Student: The target is a DUF1311 domain-containing protein from Enterobacteriaceae: MKLNIILSTLLLTVSCAGSAASFDCHRATGTDEKTICTDRQLSELDTEMAIKYHWLKGLAGMGVAGEMEDTQRAWLKKRQSCGSDSACLRTRYRQRIQALDKIYDSIPGPVI

The starting minibinder is: SRLEKELEEFKELVEEDEDLSEDLRKELIEDLDEMIEAVKKGDNKKVEKFFKRISDLLTGVPALLKVLEMIYDKIERYINQ

Folding the sequences together gives this model.
């Protein structure tokens, strides 16, 4: 029993040392960041959000890019307020990704 | 063109992604260059060919795959009009 408990605890902590695209998990200081780094679903949502944010910002003109930076900073404060609440964090990420997807939907279609 | 810009910015994401292996990054960049060139020429068959090749390479990188799919969904809607 004691050996099994040690093995289970070690496996959970080691296997959950994931990465995030928007911040360095080895330097994570917030409880929200630490929670994201140990939850594969949250880590994948963070990666999707970060990739879309960076890509769309590169497509945007200076005014829209500046607005995107402002809303990103505001959103990060909302994420931080979730603390270790994984359901809160998932909701924040899904809402942000939806907002980024809407920005892309507003960009005109291909021009040949 | 608009689509060329979207693919060029996507290529920059691939170039900057520190988590990709060097071999995978190189293959992606080469295939993206071919896809961009096909878009410039209006060669829709080549655009589809390289989209499928890049998609297969990105099976393990779902965030990048989702962005590529968003770009191609716009292409498909345009072609099918």
């Amino acid at each position: 029993m004691k050996l099994n408990i040690i093995l289970s605890t070690l496996l959970l902590t080691v296997s959950c040392a994931g990465s995030a695209a928007s911040f360095d998990c080895h330097r994570a200081t917030g409880t929200d960041e630490k929670t994201i780094c140990t939850d594969r679903q949250l880590s994948e949502l963070d990666t999707e959000m970060a990739i879309k944010y960076h890509w769309l910002k590169g497509l945007a003109g200076m005014g829209v890019a500046g607005e995107m930076e402002d809303t990103q900073r505001a959103w990060l404060k909302k994420r931080q307020s979730c603390g270790s609440d994984s359901a809160c964090l998932r909701t924040r990420y899904r809402q942000r990704i939806q907002a980024l997807d809407k920005i892309y939907d507003s960009i005109p279609g291909p021009v040949i | 063109s608009r689509l060329e810009k979207e693919l060029e910015e996507f290529k920059e994401l691939v170039e900057e992604d520190e988590d990709l292996s060097e071999d995978l990054r190189k293959e992606l960049i080469e295939d993206l260059d071919e896809m961009i060139e096909a878009v410039k020429k209006g060669d829709n068959k080549k655009v589809e060919k390289f989209f499928k090749r890049i998609s297969d390479l990105l099976t393990g990188v779902p965030a990048l795959l989702k962005v590529l799919e968003m770009i191609y969904d716009k292409i498909e809607r345009y072609i099918n009009q």

Tutor: Every structure and outcome here is a computer prediction, unconfirmed by experiment.

Student: The binder's I71 rests against the target's W55. Does I71->F disrupt association?

Tutor: Yes, predicted association is badly disrupted. F71 keeps W55 and reaches the target's Y104, while the binder's Y78 loses the target's P110. A rigid ring may be too bulky here.

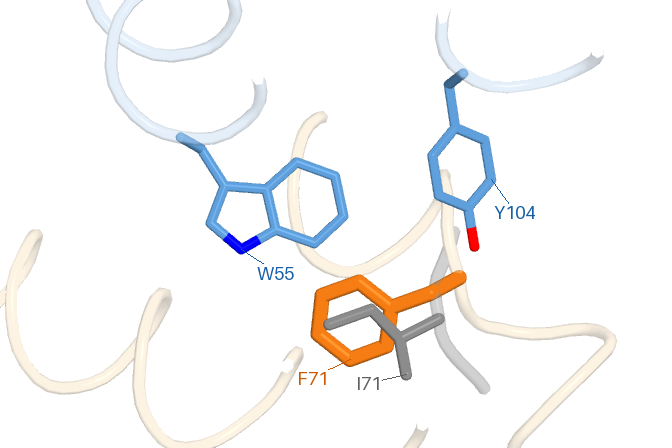
I71->F beside the target's W55 and Y104, with the old side chain gray, the new one orange and target residues blue. Dashes in these pictures mark polar contacts in a single prediction; a bond that most other predictions lack is treated as absent in the text.

Student: The binder's E6 touches the target's L59 and Y104, hydrogen-bonds to Y104, and bonds to W55 through its own backbone. Does E6->A weaken or strengthen the grip?

Tutor: It greatly weakens the predicted grip. Alanine keeps the backbone bond and L59 but loses Y104, probably because it lacks glutamate's reach and polar tip.

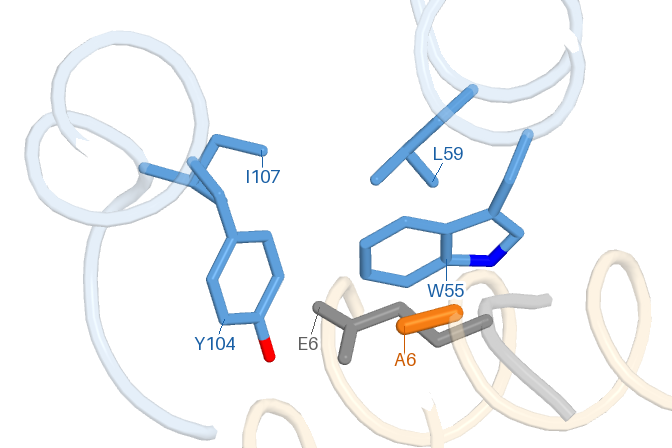
E6->A with the target's W55, L59, Y104 and I107.

Student: The binder's L13 lies against the target's H54 and W55. Suppose we swap in L13->D. Is that an upgrade?

Tutor: No, a large predicted downgrade. The model cannot place this variant reliably, so its contacts are unknown. Burying a charge against those rings is plausibly costly.

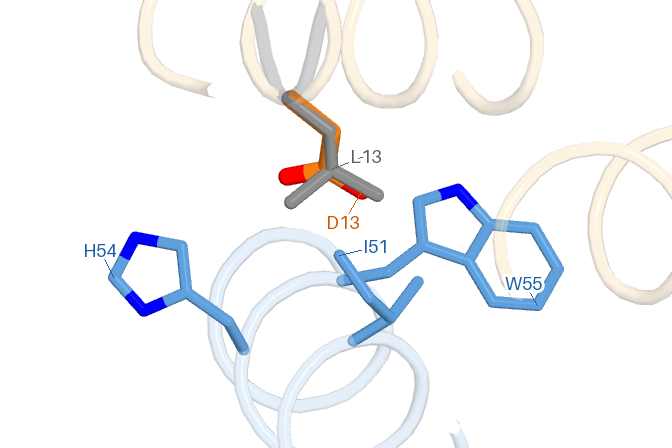
L13->D laid onto the earlier pose, with the target's I51, H54 and W55.

Student: S1, in a binder loop, only grazes the target's V111. Is S1->W likely to strengthen binding?

Tutor: No, it is predicted to be neutral. The tryptophan finds no lasting contact, so its bulk seems to go unused. The starting design remains the baseline.

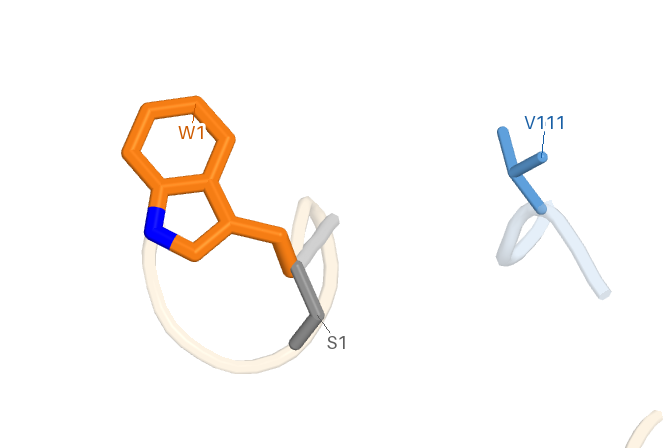
S1->W near the target's V111.

Student: Back to E6, which meets the target's W55, L59 and Y104. Summarise the consequence of E6->V.

Tutor: Reduced binding is predicted. Valine keeps the backbone bond and nestles against W55 and L59 but misses Y104. Nonpolar contact apparently cannot replace that link.

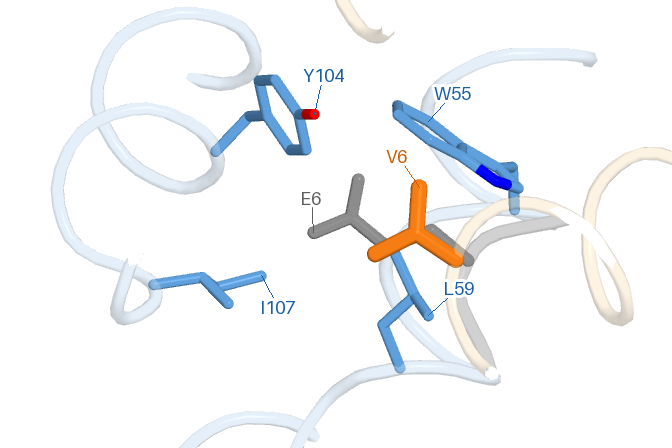
E6->V with the target's W55, L59, Y104 and I107.

Student: The binder's I71 touches the target's W55, and its K74 touches Y104 and P110. What is the expected outcome of I71->M with K74->R?

Tutor: Improved predicted binding, and this pair enters the baseline. M71 stays on W55, while R74 merely brushes Y104. The binder's M70 gains the target's W55 and D101, and its R2 hydrogen-bonds to the backbone of the target's I107. Flexible methionine may fit where phenylalanine does not, but neither swap can take sole credit.

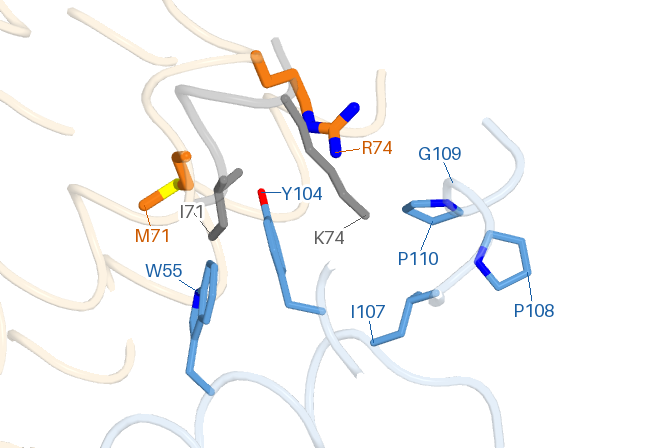
I71->M and K74->R with the target's W55, Y104 and I107 through P110.

Student: Does L13->M, replacing the leucine against the target's H54 and W55, disrupt association?

Tutor: Yes, predicted association is disrupted. Methionine keeps both partners and adds the target's I51, though the binder's M70 loses D101. The contacts don't clearly explain the drop; perhaps the longer chain fits less snugly.

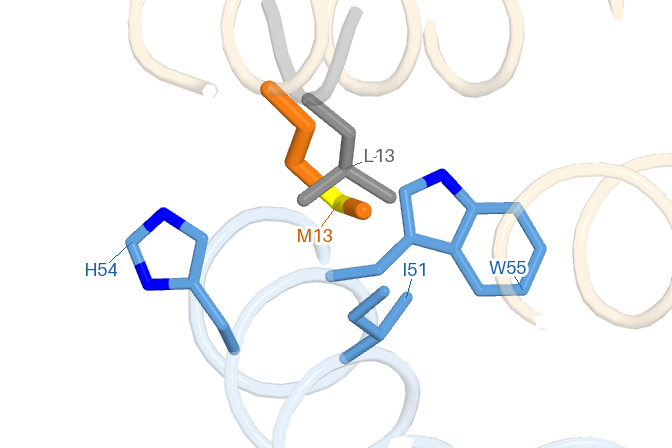
L13->M with the target's I51, H54 and W55.

Student: E6 holds the target's W55, L59 and Y104, while R74 skims Y104. Does E6->L with R74->Y weaken or strengthen the grip?

Tutor: It sharply weakens the predicted grip, and the binder sits differently. L6 touches the target's W55, G58 and L59 without either of glutamate's hydrogen bonds. Y74 meets W55, L59 and Y104, with a backbone bond to Y104. Losing glutamate is a plausible cause, but the swaps aren't separated.

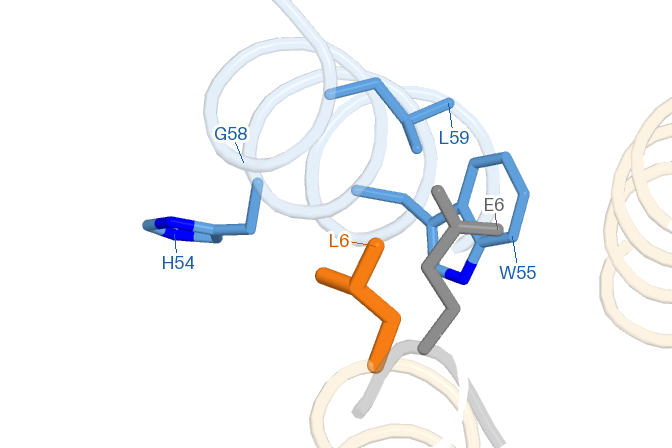
E6->L with the target's H54, W55, G58 and L59, the old binder laid onto the new pose.

Student: The binder's E6 hydrogen-bonds to the target's W55 and Y104, and its E16 to H54. Suppose we make E6->I and E16->R. An upgrade?

Tutor: No, a steep predicted downgrade. I6 touches W55 and L59 with no hydrogen bonds, and R16 has no stable partner. R74 gains bonds to Y104, apparently too little compensation. Either swap could be responsible.

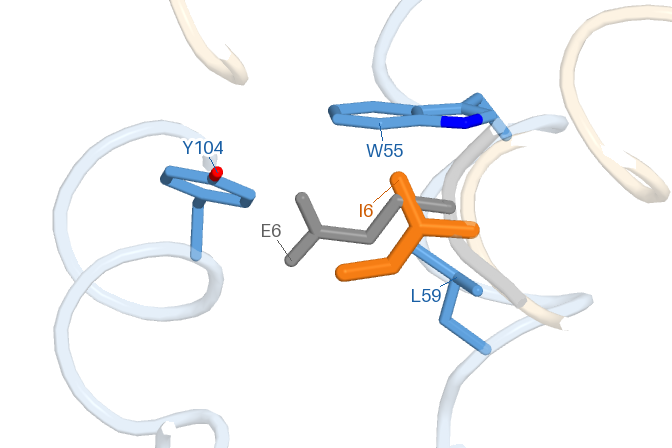
E6->I with the target's W55, L59 and Y104.

Student: D19, in a binder loop, has no consistent target contact. Is D19->N likely to strengthen binding?

Tutor: No, the prediction is neutral, and the baseline stands. Asparagine also stays unengaged, so this charge seems unimportant. Elsewhere, the binder's V67 gains the target's I51, and its K66 loses a salt bridge to the target's E48.

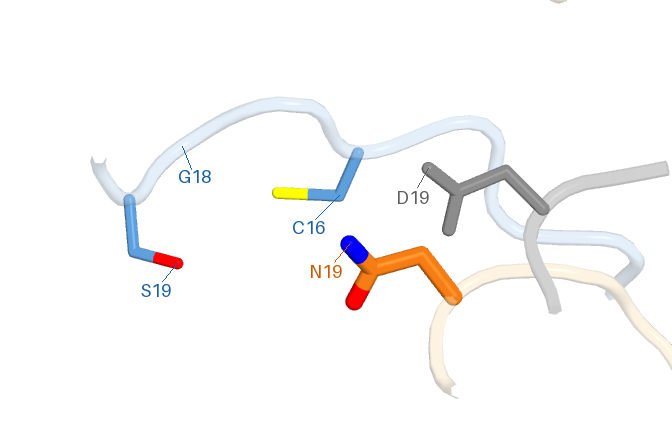
D19->N with the target's C16, G18 and S19.

Student: Again at L13, against the target's H54 and W55: summarise the consequence of L13->I.

Tutor: Enhanced binding is predicted, so I13 joins M71 and R74 in the baseline. Its partners are unchanged, but the target's tail becomes engaged: the binder's R2 forms a backbone-to-backbone hydrogen bond with I112, and R74 touches V111 and bonds to its backbone. Isoleucine's branching near the backbone may seat the helix better, though that link is indirect.

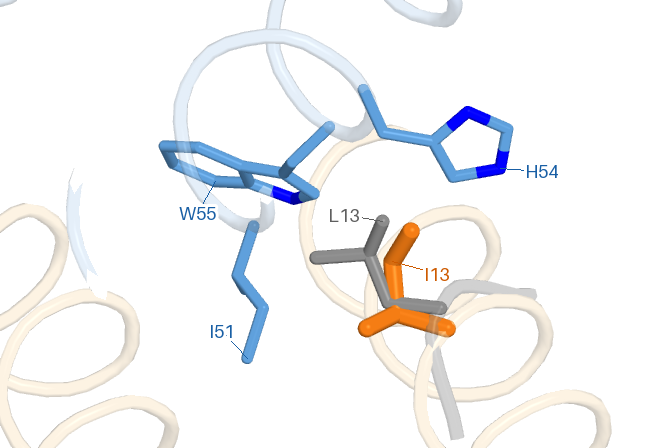
L13->I with the target's I51, H54 and W55.

Student: E6 still meets the target's W55, L59 and Y104, and the binder's A63 rests on T47. What is the expected outcome of E6->D with A63->G?

Tutor: Probably diminished binding, by prediction. D6 keeps both hydrogen bonds but loses L59, and G63 hardly reaches the target. The bonds to the target's V111 and I112 disappear. Aspartate is shorter and glycine tends to loosen helices, so either could contribute.

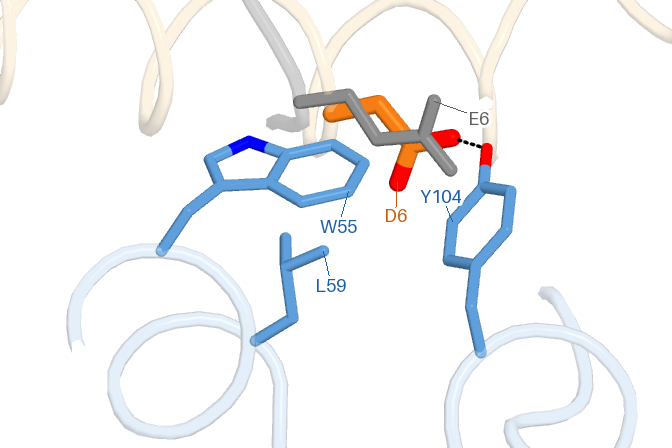
E6->D with the target's W55, L59 and Y104.

Student: Does E6->D alone, with those same three target partners at stake, disrupt association?

Tutor: Yes, predicted association is disrupted even with A63 intact. D6 again keeps the hydrogen bonds and loses L59. The pose shifts, and the binder's R2 lets go of the target's I107 and I112. Charge alone seems insufficient; glutamate's extra carbon probably sets the spacing.

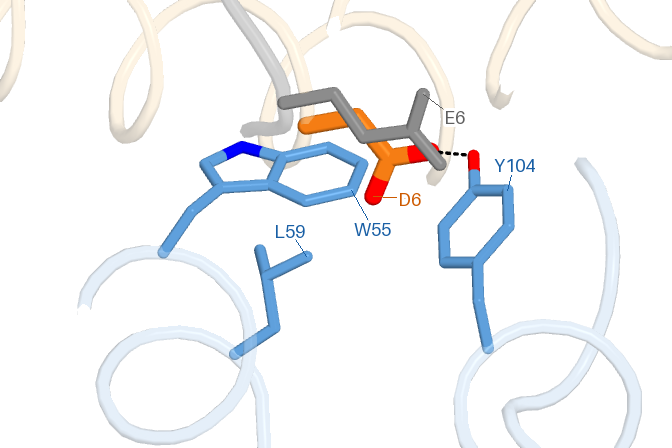
E6->D alone, with the target's W55, L59 and Y104.

Student: The binder's R2 lies against the target's I107 and bonds to the backbones of Y104, I107 and I112, while its L64 touches I51. Does R2->G with L64->F weaken or strengthen the grip?

Tutor: The predicted grip is far weaker, in a different pose. G2 holds nothing steadily, while F64 touches the target's T47 and I51. Losing arginine's bonds could explain it, but so could the added bulk at 64.

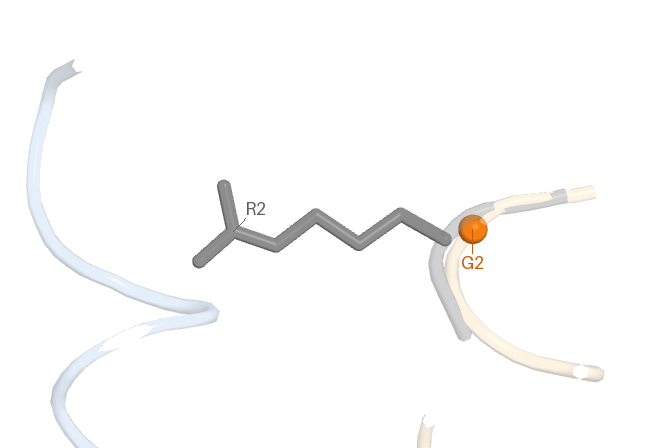
R2->G, with the old binder laid onto the new pose and no target residue close enough to draw.

Student: The binder's L57 has no regular target contact. Its R74 bonds to the backbones of the target's P110 and V111 and touches V111 and I112. Suppose we make L57->I and R74->Q. An upgrade?

Tutor: No, a predicted downgrade. I57 remains unengaged, and Q74 trades those tail contacts for a hydrogen bond to the target's Y104. The binder's R77 and Y78 also lose their tail contacts. Glutamine may be too short, although an effect of I57 on the fold isn't excluded.

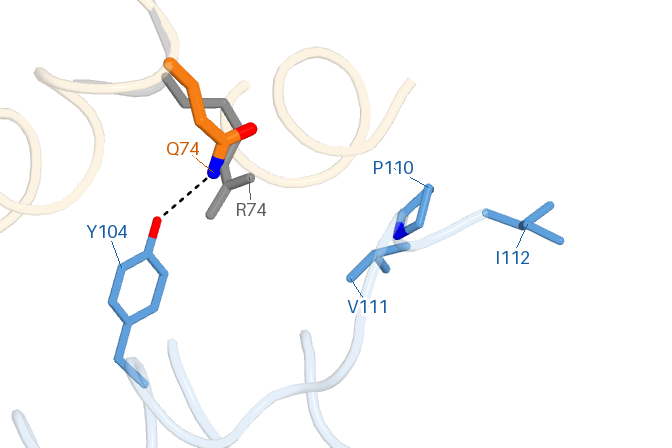
R74->Q with the target's Y104, P110, V111 and I112.

Student: The binder's E9 lies over the target's G58 and L59. Is E9->Q likely to strengthen binding?

Tutor: No, it is predicted to be neutral, leaving the baseline as it is. Glutamine keeps both contacts and adds the target's W55. Shape probably matters more than charge here.

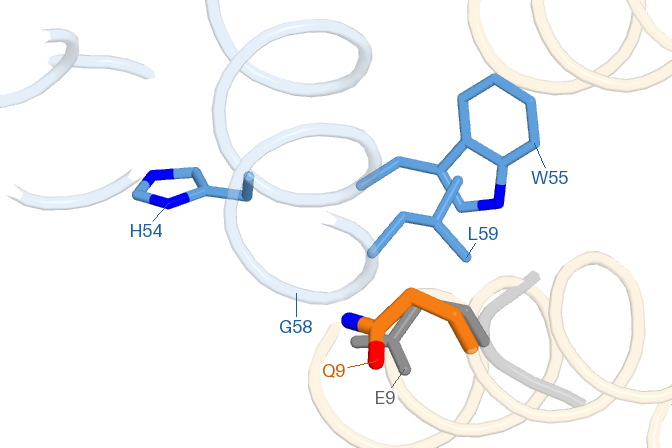
E9->Q with the target's H54, W55, G58 and L59.

Student: Which design is best overall?

Tutor: The one carrying L13->I, I71->M and K74->R. It is predicted to bind far better than the start, with a confidently modelled interface: SRLEKELEEFKEIVEEDEDLSEDLRKELIEDLDEMIEAVKKGDNKKVEKFFKRISDLLTGVPALLKVLEMMYDRIERYINQ

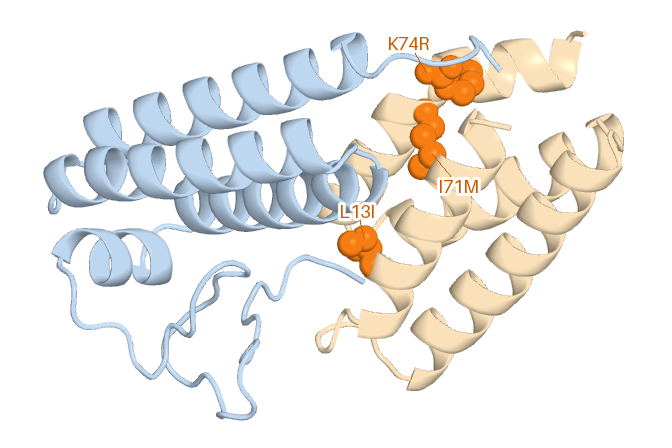
The final complex, with the target pale blue, the binder pale orange and side chains that differ from the start as orange spheres.

Student: What does this target want from a binder?

Tutor: The predictions favor nonpolar side chains around the target's W55: isoleucine at binder position 13, alongside V67, M70 and M71 from the fourth helix. They favor glutamate at 6, long enough to touch the target's L59 while hydrogen-bonding to Y104. The best design also uses arginines at 2 and 74 to bond to the target's backbone between Y104 and the chain's end, though neither is varied alone.

They disfavor shorter or nonpolar residues at 6, aspartate or methionine at 13, and phenylalanine at 71. The swaps at 1, 9 and 19 make little predicted difference, and extra contacts alone don't guarantee a gain.